# Mutating a nanobody against a prohead protease

This site on a prohead protease from unclassified Eubacteriales poses a mixed chemical problem. Its strands expose aromatic and aliphatic side chains beside a cluster of acidic ones, so a binder must cover greasy surface without leaving buried charges unpaired. All structures and binding effects here come from computation, not measurement.

Target sequence: MNIKQIVNDTLSNDEQLTNLIGQNKIWFIKAPATENPFITFFIYDEYGKLYTDDIEEKTEYKVQVDIWSETDYTEIEERVVEVMENNNFTRASAQDFYEDDSNIYHKVLRYNYIKERGR

Starting nanobody (VHH): QVQLQQSGGGLVQAGGSLRLSCAASGRTDIVYTTGWFRQAPGKEREFVGGIILSVNITTYADSVRGRFTISRDDAKATVYLQMNSLKPEDTAVYYCATLFMPIRLKSAEDYDIWGQGTQVTVSS

In silico complex, binder last:
């Protein structure tokens, strides 16, 4: 299973999260015109972590999860953090932005994930 | 590798309009955010506006809000800055810049790739 599918399944299979934001609200990179709140995610780095005989045994991925909401996103953020950490994602950083011209909050959550070869 | 080619600009009277273009070439599939900056003589570059292309979210500096509009043509990998109701204080060299991340940042040092700059001069 590739990293895109792993992140998508991690977020989309969580019933508590989908109860908070609705169905079809989690998108890889590009979101269509949709009502907020919604989540996008992005894989911004990938590199070999461990090699044996020039075969990559572990790969580290750097993942950004974006929460977009016109209103308070605290419950959404707390659930995303719990879901990601329970599924072997390690939090690297977090930032908050407010986009005045679009009237939307943007929460940026960054995670590291180590994937082993073959699983 | 991404390169940004700017066009547009020139001399216009106060109250006039100009449209600047920022065309990306190369690995345009990884261009997620475009910012516009400007630099008047003797001043630092200041943020004018930006767009997070992946979610189509725009942001403007207070000094240009309501007068400037950012738009895009994805087929041409081009971002535009429409500048209306121009004032003499808008006179500057305008730069576009790109980030390989879907995040809005207002500081020039955070941007990865820059266009060559385009002079805009607004006469009174």

Numbering is sequential along each chain and follows no antibody scheme. Mutations are always in the binder, and each mutant is made from and compared with the parent, the best design so far.

## p.Leu99Pro/p.Arg104Leu

In CDR3, Leu99 has no lasting target contact, while Arg104 forms a salt bridge with target Glu99 and a hydrogen bond to the target's Tyr98 backbone. Introduced into this binder, the pair is a predicted improvement, and the mutant becomes the parent.

Neither new residue holds a steady contact, but binder Met101 trades target Phe42 for Arg110, and binder Pro102 reaches target Tyr44. Proline may reshape the loop, though neither mutation can be credited separately.

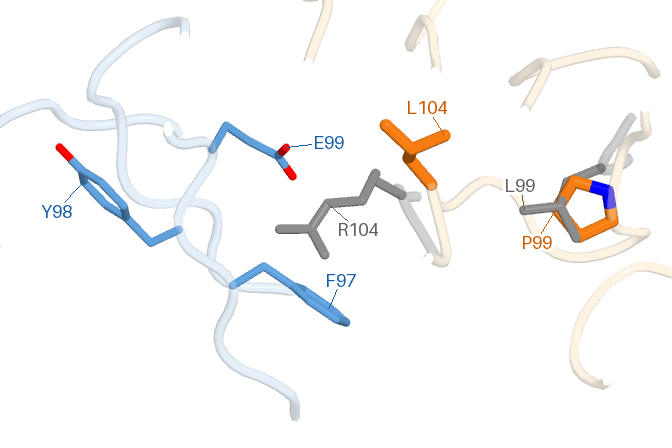
The p.Leu99Pro/p.Arg104Leu sites near target Phe97, Tyr98 and Glu99, with old side chains gray, new ones orange and target residues blue. Each close-up shows one of several predicted models, with close polar atoms joined by dashes; the text follows the consensus of the predictions, so the two can differ.

## p.Thr58Trp

Thr58 in CDR2 only grazes target Asp101 and Ser102. If tryptophan is introduced, binding is expected to improve, and this mutant takes over as parent.

Trp58 makes a backbone hydrogen bond to target Ser102. Since any residue has a backbone, the large ring presumably helps by positioning the chain.

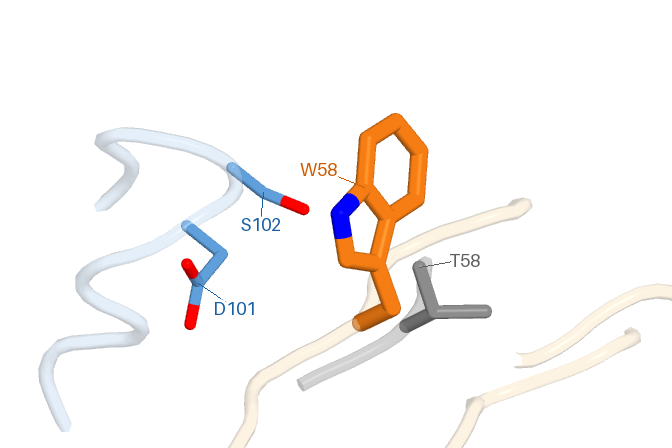
The p.Thr58Trp site beside target Asp101 and Ser102.

## p.Thr59Arg/p.Pro102Thr

Thr59 in CDR2 rests on target Glu99 and hydrogen-bonds to target Asp101, while Pro102 in CDR3 lies against target Phe42. Modeled together, the mutations appear to impair binding severely.

Arg59 pairs with target Glu99, and Thr102 hydrogen-bonds to target Gln64 and Asp66. However, binder Leu104, Leu105 and Lys106 lose their parental contacts, suggesting that the new polar bonds come at the cost of CDR3's fit.

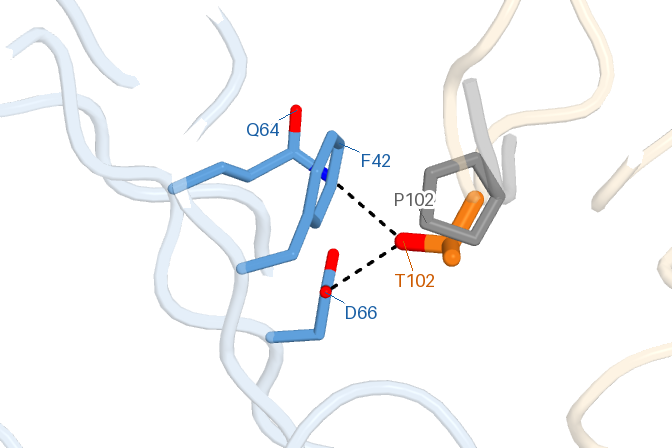
The p.Pro102Thr site with target Phe42, Gln64 and Asp66.

## p.Ser54Asp

Ser54 in CDR2 touches target Ile29 and Lys30 and shares a backbone hydrogen bond with target Ala31. Predicted binding deteriorates with aspartate.

The contacts persist, and no salt bridge to target Lys30 appears. Stripping water from an unpaired carboxylate may be the cost.

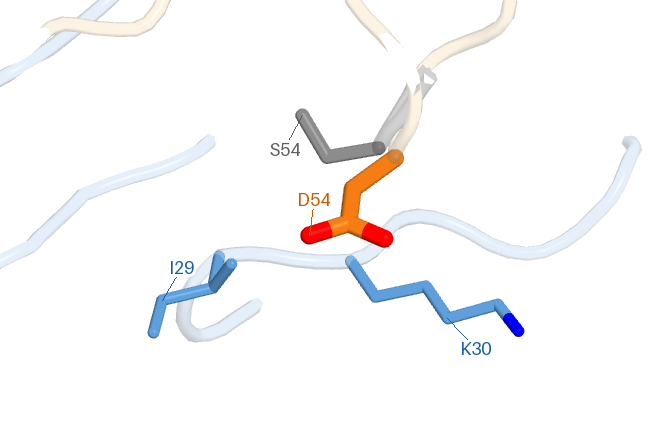
The p.Ser54Asp site beside target Ile29 and Lys30.

## p.Ile57Pro/p.Lys106Leu

Ile57 in CDR2 nestles among target Trp68, Glu99, Ser102 and Ile104, and Lys106 in CDR3 forms a salt bridge with target Glu99. Computed binding after both mutations is far weaker.

No reliable bound arrangement emerges. Proline could distort CDR2, and leucine cannot make the salt bridge, so either may be responsible.

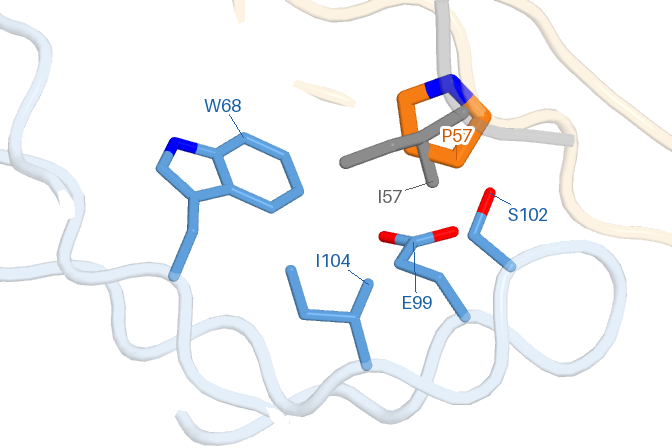
The p.Ile57Pro site among target Trp68, Glu99, Ser102 and Ile104.

## p.Ser54Ile

Binder Ser54 lies along the target's Ile29–Ala31 loop. Introduced here, isoleucine is a predicted setback.

The local contacts survive, although binder Ile103 leaves target Gln64. A bulkier side chain without a hydroxyl may suit this loop less well.

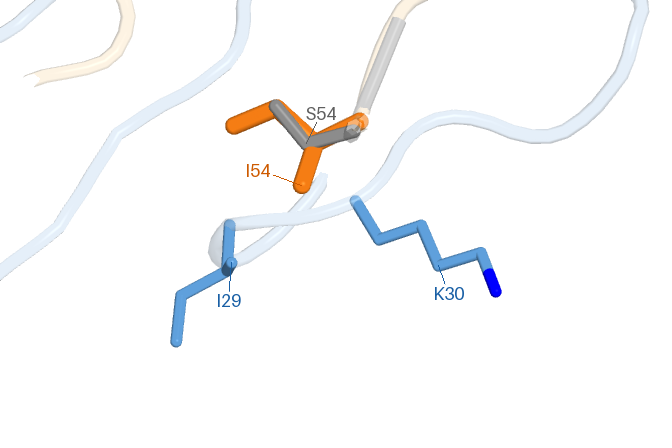
The p.Ser54Ile site beside target Ile29 and Lys30.

## p.Tyr32Phe/p.Thr59Val

Tyr32 in CDR1 contacts target Ile29 and Phe42, and Thr59 engages target Glu99 and Asp101. If both hydroxyls are removed, binding is expected to weaken sharply.

Phe32 shifts from target Phe42 to Lys30, Val59 hardly reaches either acid, and CDR3 loosens. Valine's inability to hydrogen-bond to target Asp101 plausibly contributes.

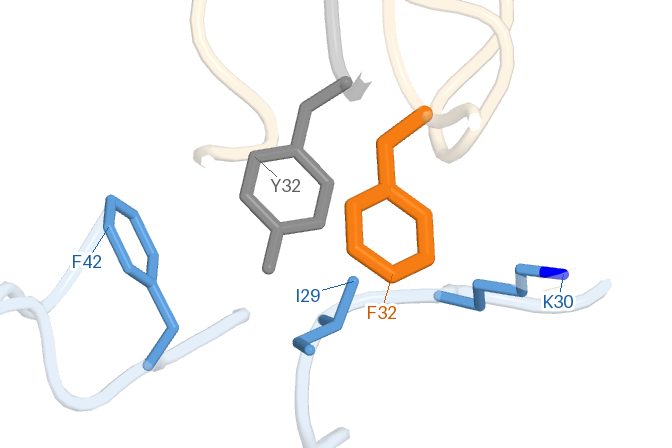
The p.Tyr32Phe site with target Ile29, Lys30 and Phe42.

## p.Val55Ile/p.Pro102Lys

Val55 in CDR2 sits against target Phe38 and Trp68, and binder Pro102 against target Phe42. In the model, this pair appears to impair binding greatly.

Ile55 leaves target Phe38 for Lys30 and Ala31, and binder Ser54 loses its backbone bond. Lys102 lies on target Phe42 and Tyr44, which binder Tyr32 and Met101 now cover less fully. Crowding at either position could explain the result.

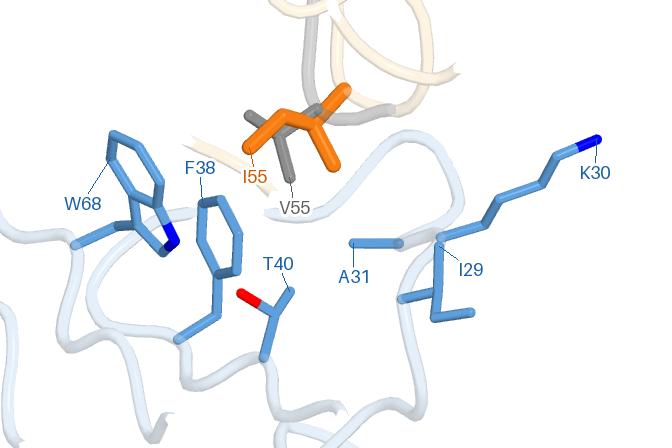
The p.Val55Ile site with target Lys30, Ala31, Phe38 and Trp68.

## p.Ile57Ser/p.Lys106Arg

Binder Ile57 covers target Trp68 and Ile104, among others, while Lys106 pairs with target Glu99. Predicted binding declines after these mutations.

Arg106 keeps the salt bridge, but Ser57 only brushes isoleucine's partners. Lost hydrophobic cover is the likelier cause, despite added contacts from binder Trp58 and Arg65.

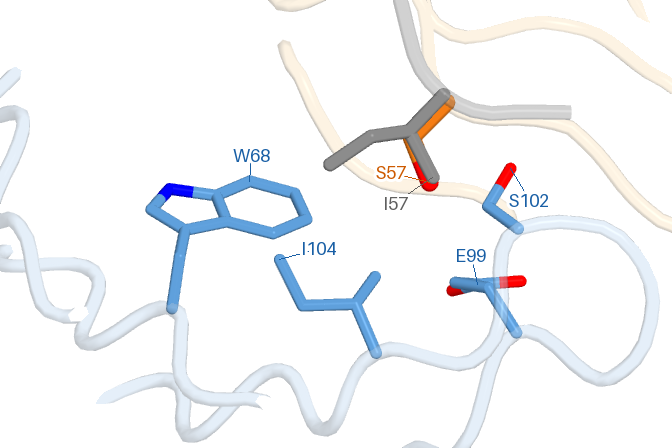
The p.Ile57Ser site among target Trp68, Glu99, Ser102 and Ile104.

## p.Ser54Thr

Binder Ser54 meets target Ile29, Lys30 and Ala31. Computed binding with threonine is about the same, and the parent is retained.

The contacts are unchanged. Together with the aspartate and isoleucine results, this suggests a preference for a small, neutral, hydroxyl-bearing side chain.

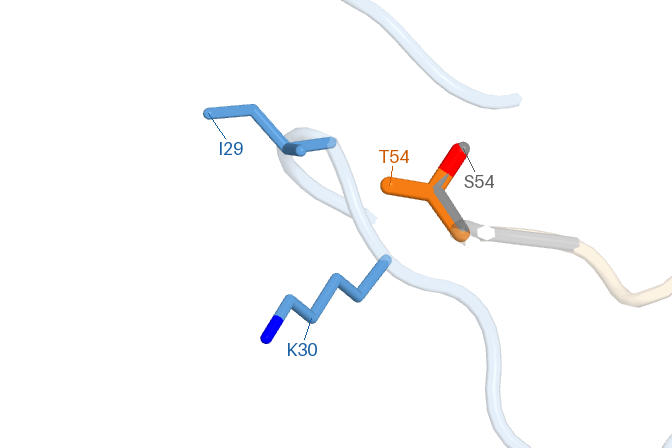
The p.Ser54Thr site beside target Ile29 and Lys30.

## p.Tyr32Ser

Binder Tyr32 spans target Ile29 and Phe42. Introduced alone, serine is a setback for predicted binding.

Ser32 keeps no stable contact, probably because it is too short to reach this hydrophobic patch.

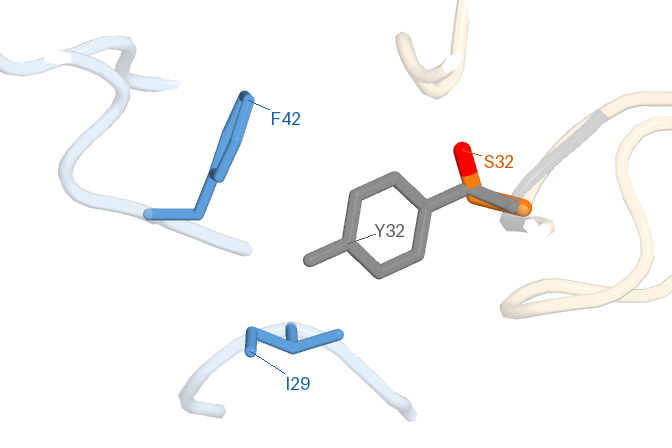
The p.Tyr32Ser site near target Ile29 and Phe42.

## p.Ile52Val/p.Val55Ser

In CDR2, Ile52 and Val55 both lean on target Trp68, and Val55 also meets target Phe38. If both are mutated, binding is expected to weaken drastically.

The model cannot place the binder with confidence. Shortening one side chain and making the other polar probably strips too much cover from these aromatic rings.

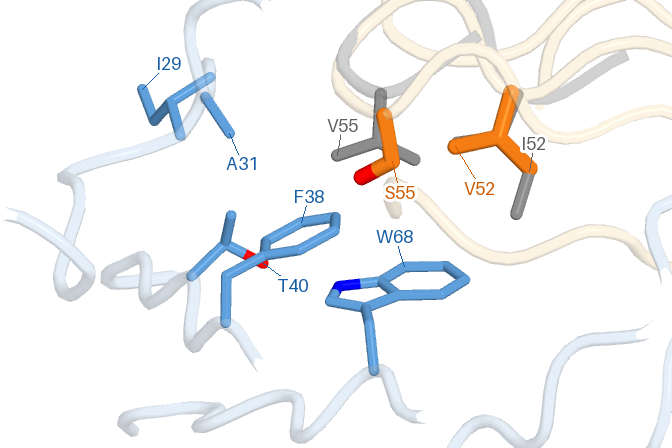
The p.Ile52Val/p.Val55Ser sites near target Phe38 and Trp68.

## p.Ser54Thr/p.Val55Ala

Binder Ser54 follows the target's Ile29–Ala31 loop, and Val55 contacts target Phe38 and Trp68. This combination appears to impair modeled binding severely.

Ala55 still touches both rings, but Thr54 loses target Lys30, which now lies near the like-charged binder Arg72, and several CDR3 contacts disappear. Because p.Ser54Thr alone is neutral, the smaller alanine is the likely cause.

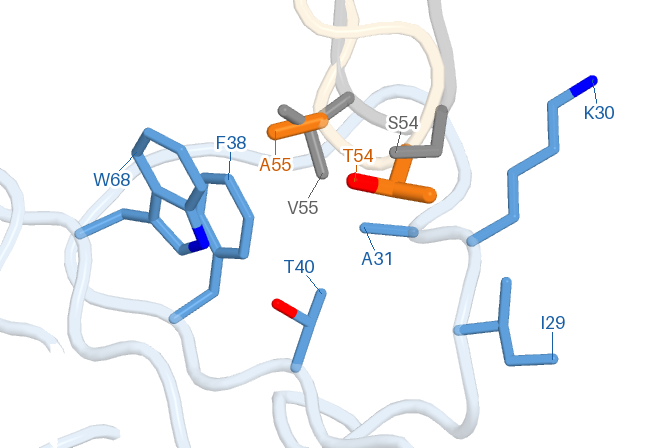
The p.Ser54Thr/p.Val55Ala sites with target Ile29, Lys30, Phe38 and Trp68.

## p.Ile57Leu/p.Ile103Leu

Binder Ile57 contacts target Trp68, Glu99, Ser102 and Ile104, while Ile103 in CDR3 contacts target Gln64, Phe97, His106 and Val108. Predicted binding deteriorates greatly with two leucines.

Leu57 loses target Glu99, as do binder Leu104 and Lys106. Leu103 leaves target Phe97 and only skims the nearby strands. These isomers are equally greasy, so shape probably matters.

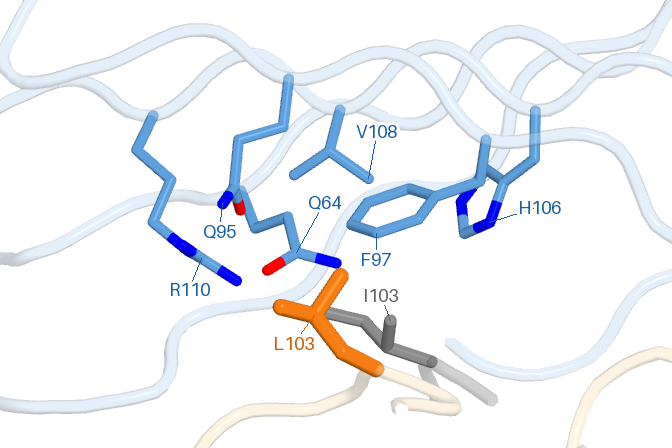
The p.Ile103Leu site with target Gln64, Phe97, His106 and Val108.

## p.Tyr32Leu/p.Leu105Pro

Binder Tyr32 touches target Ile29 and Phe42, and Leu105 in CDR3 touches target Phe97. Computed binding after the pair is stronger, making this mutant the parent.

Leu32 keeps both partners, while Pro105 has no persistent one. Binder Trp58 gains contacts with target Asp101 and Ser102, and framework Arg65 pairs with target Asp100. Weaker mutants show those gains too, so they are an incomplete explanation, and proline may also stiffen CDR3.

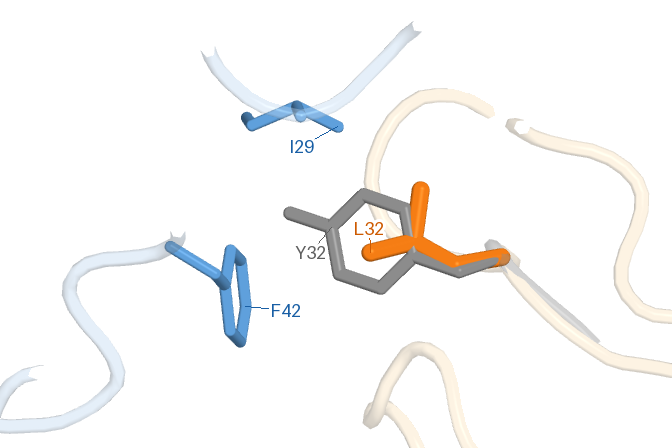
The p.Tyr32Leu site with target Ile29 and Phe42.

## p.Ile103Thr/p.Leu104Val

Binder Ile103 now contacts target Phe97 and His106, and binder Leu104 rests on target Glu99. Introduced together, the mutations are a major predicted setback.

Both shorter side chains are left with glancing contacts, and CDR2 loosens too. CDR3 seems to need more bulk here.

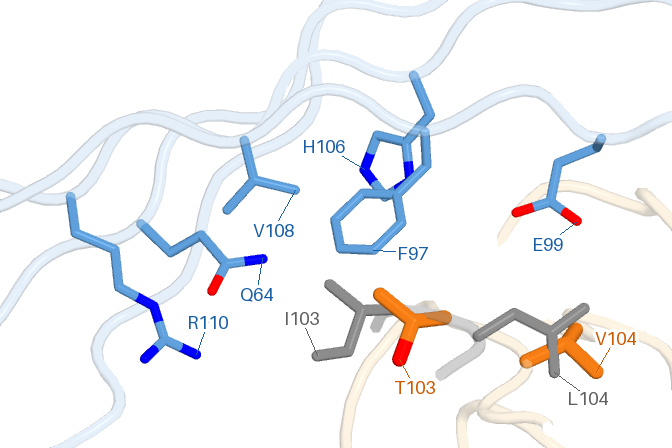
The p.Ile103Thr/p.Leu104Val sites near target Phe97, Glu99 and His106.

## p.Leu32Tyr/p.Ile103Tyr

Binder Leu32 covers target Ile29 and Phe42, and Ile103 covers target Phe97 and His106. If both become tyrosine, binding is expected to improve, and this mutant becomes the parent.

The restored Tyr32 keeps the same partners, while Tyr103 settles against target Phe97 alone. Ring-to-ring packing is a plausible benefit, though neither mutation is tested separately.

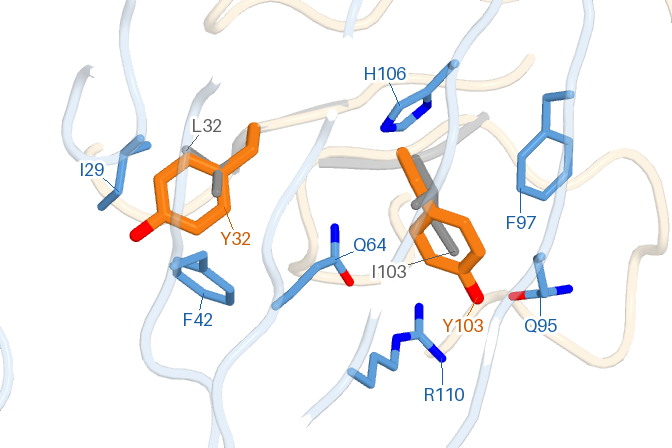
The p.Leu32Tyr/p.Ile103Tyr sites with target Ile29, Phe42, Phe97 and His106.

## p.Tyr103Leu/p.Ser107Arg

In CDR3, Tyr103 lies against target Phe97, and Ser107 has no regular contact. Modeled together, the mutations appear to impair binding greatly.

Arg107 finds no partner, and Leu103 again misses target Phe97. This repeat points toward leucine, without clearing arginine.

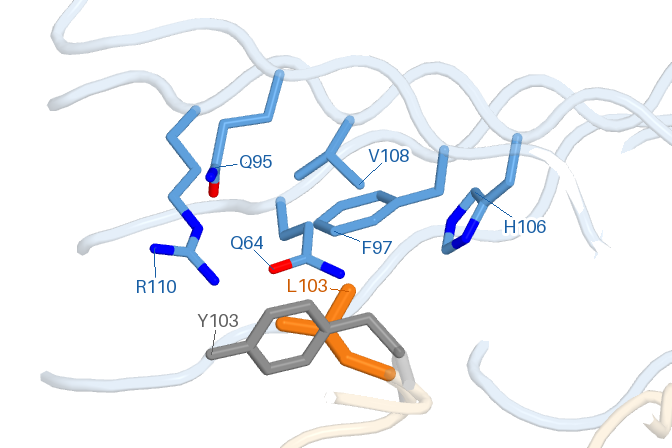
The p.Tyr103Leu site with target Gln64, Phe97, His106 and Val108.

## The resulting design

The best design carries p.Thr58Trp/p.Leu99Pro/p.Ile103Tyr/p.Arg104Leu/p.Leu105Pro. It is predicted to bind far better than the starting nanobody, with a confidently modeled interface.

Final sequence: QVQLQQSGGGLVQAGGSLRLSCAASGRTDIVYTTGWFRQAPGKEREFVGGIILSVNIWTYADSVRGRFTISRDDAKATVYLQMNSLKPEDTAVYYCATPFMPYLPKSAEDYDIWGQGTQVTVSS

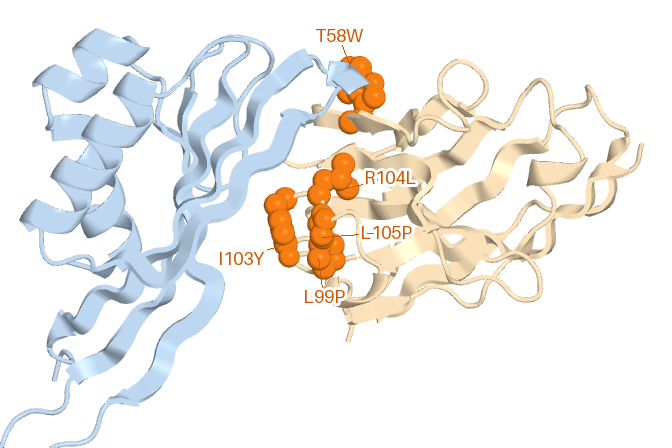
The whole final complex, with the target pale blue, the binder pale orange and side chains that differ from the start as orange spheres.

## What this target wants

The predictions favor well-fitted hydrophobic cover for the target's aromatics. Binder Ile52, Val55 and Ile57 surround target Trp68, while binder Tyr32, Met101 and Pro102 cover target Phe42. Leucine also serves at binder position 32, and tyrosine or isoleucine at position 103 reaches target Phe97.

Polar partners are favored at the acidic cluster. Binder Thr59 and the Tyr60 backbone hydrogen-bond to target Asp101, binder Arg65 pairs with target Asp100 and Asp101, and binder Lys106 pairs with target Glu99. Tryptophan is favored at binder position 58, and serine or threonine at 54. The binder prolines at 99 and 105 accompany predicted gains, though only in paired mutations.

The predictions argue against shrinking the hydrophobic anchors, placing aspartate or isoleucine at binder position 54, or using leucine at 103. They also discourage adding polar bonds at the expense of existing packing.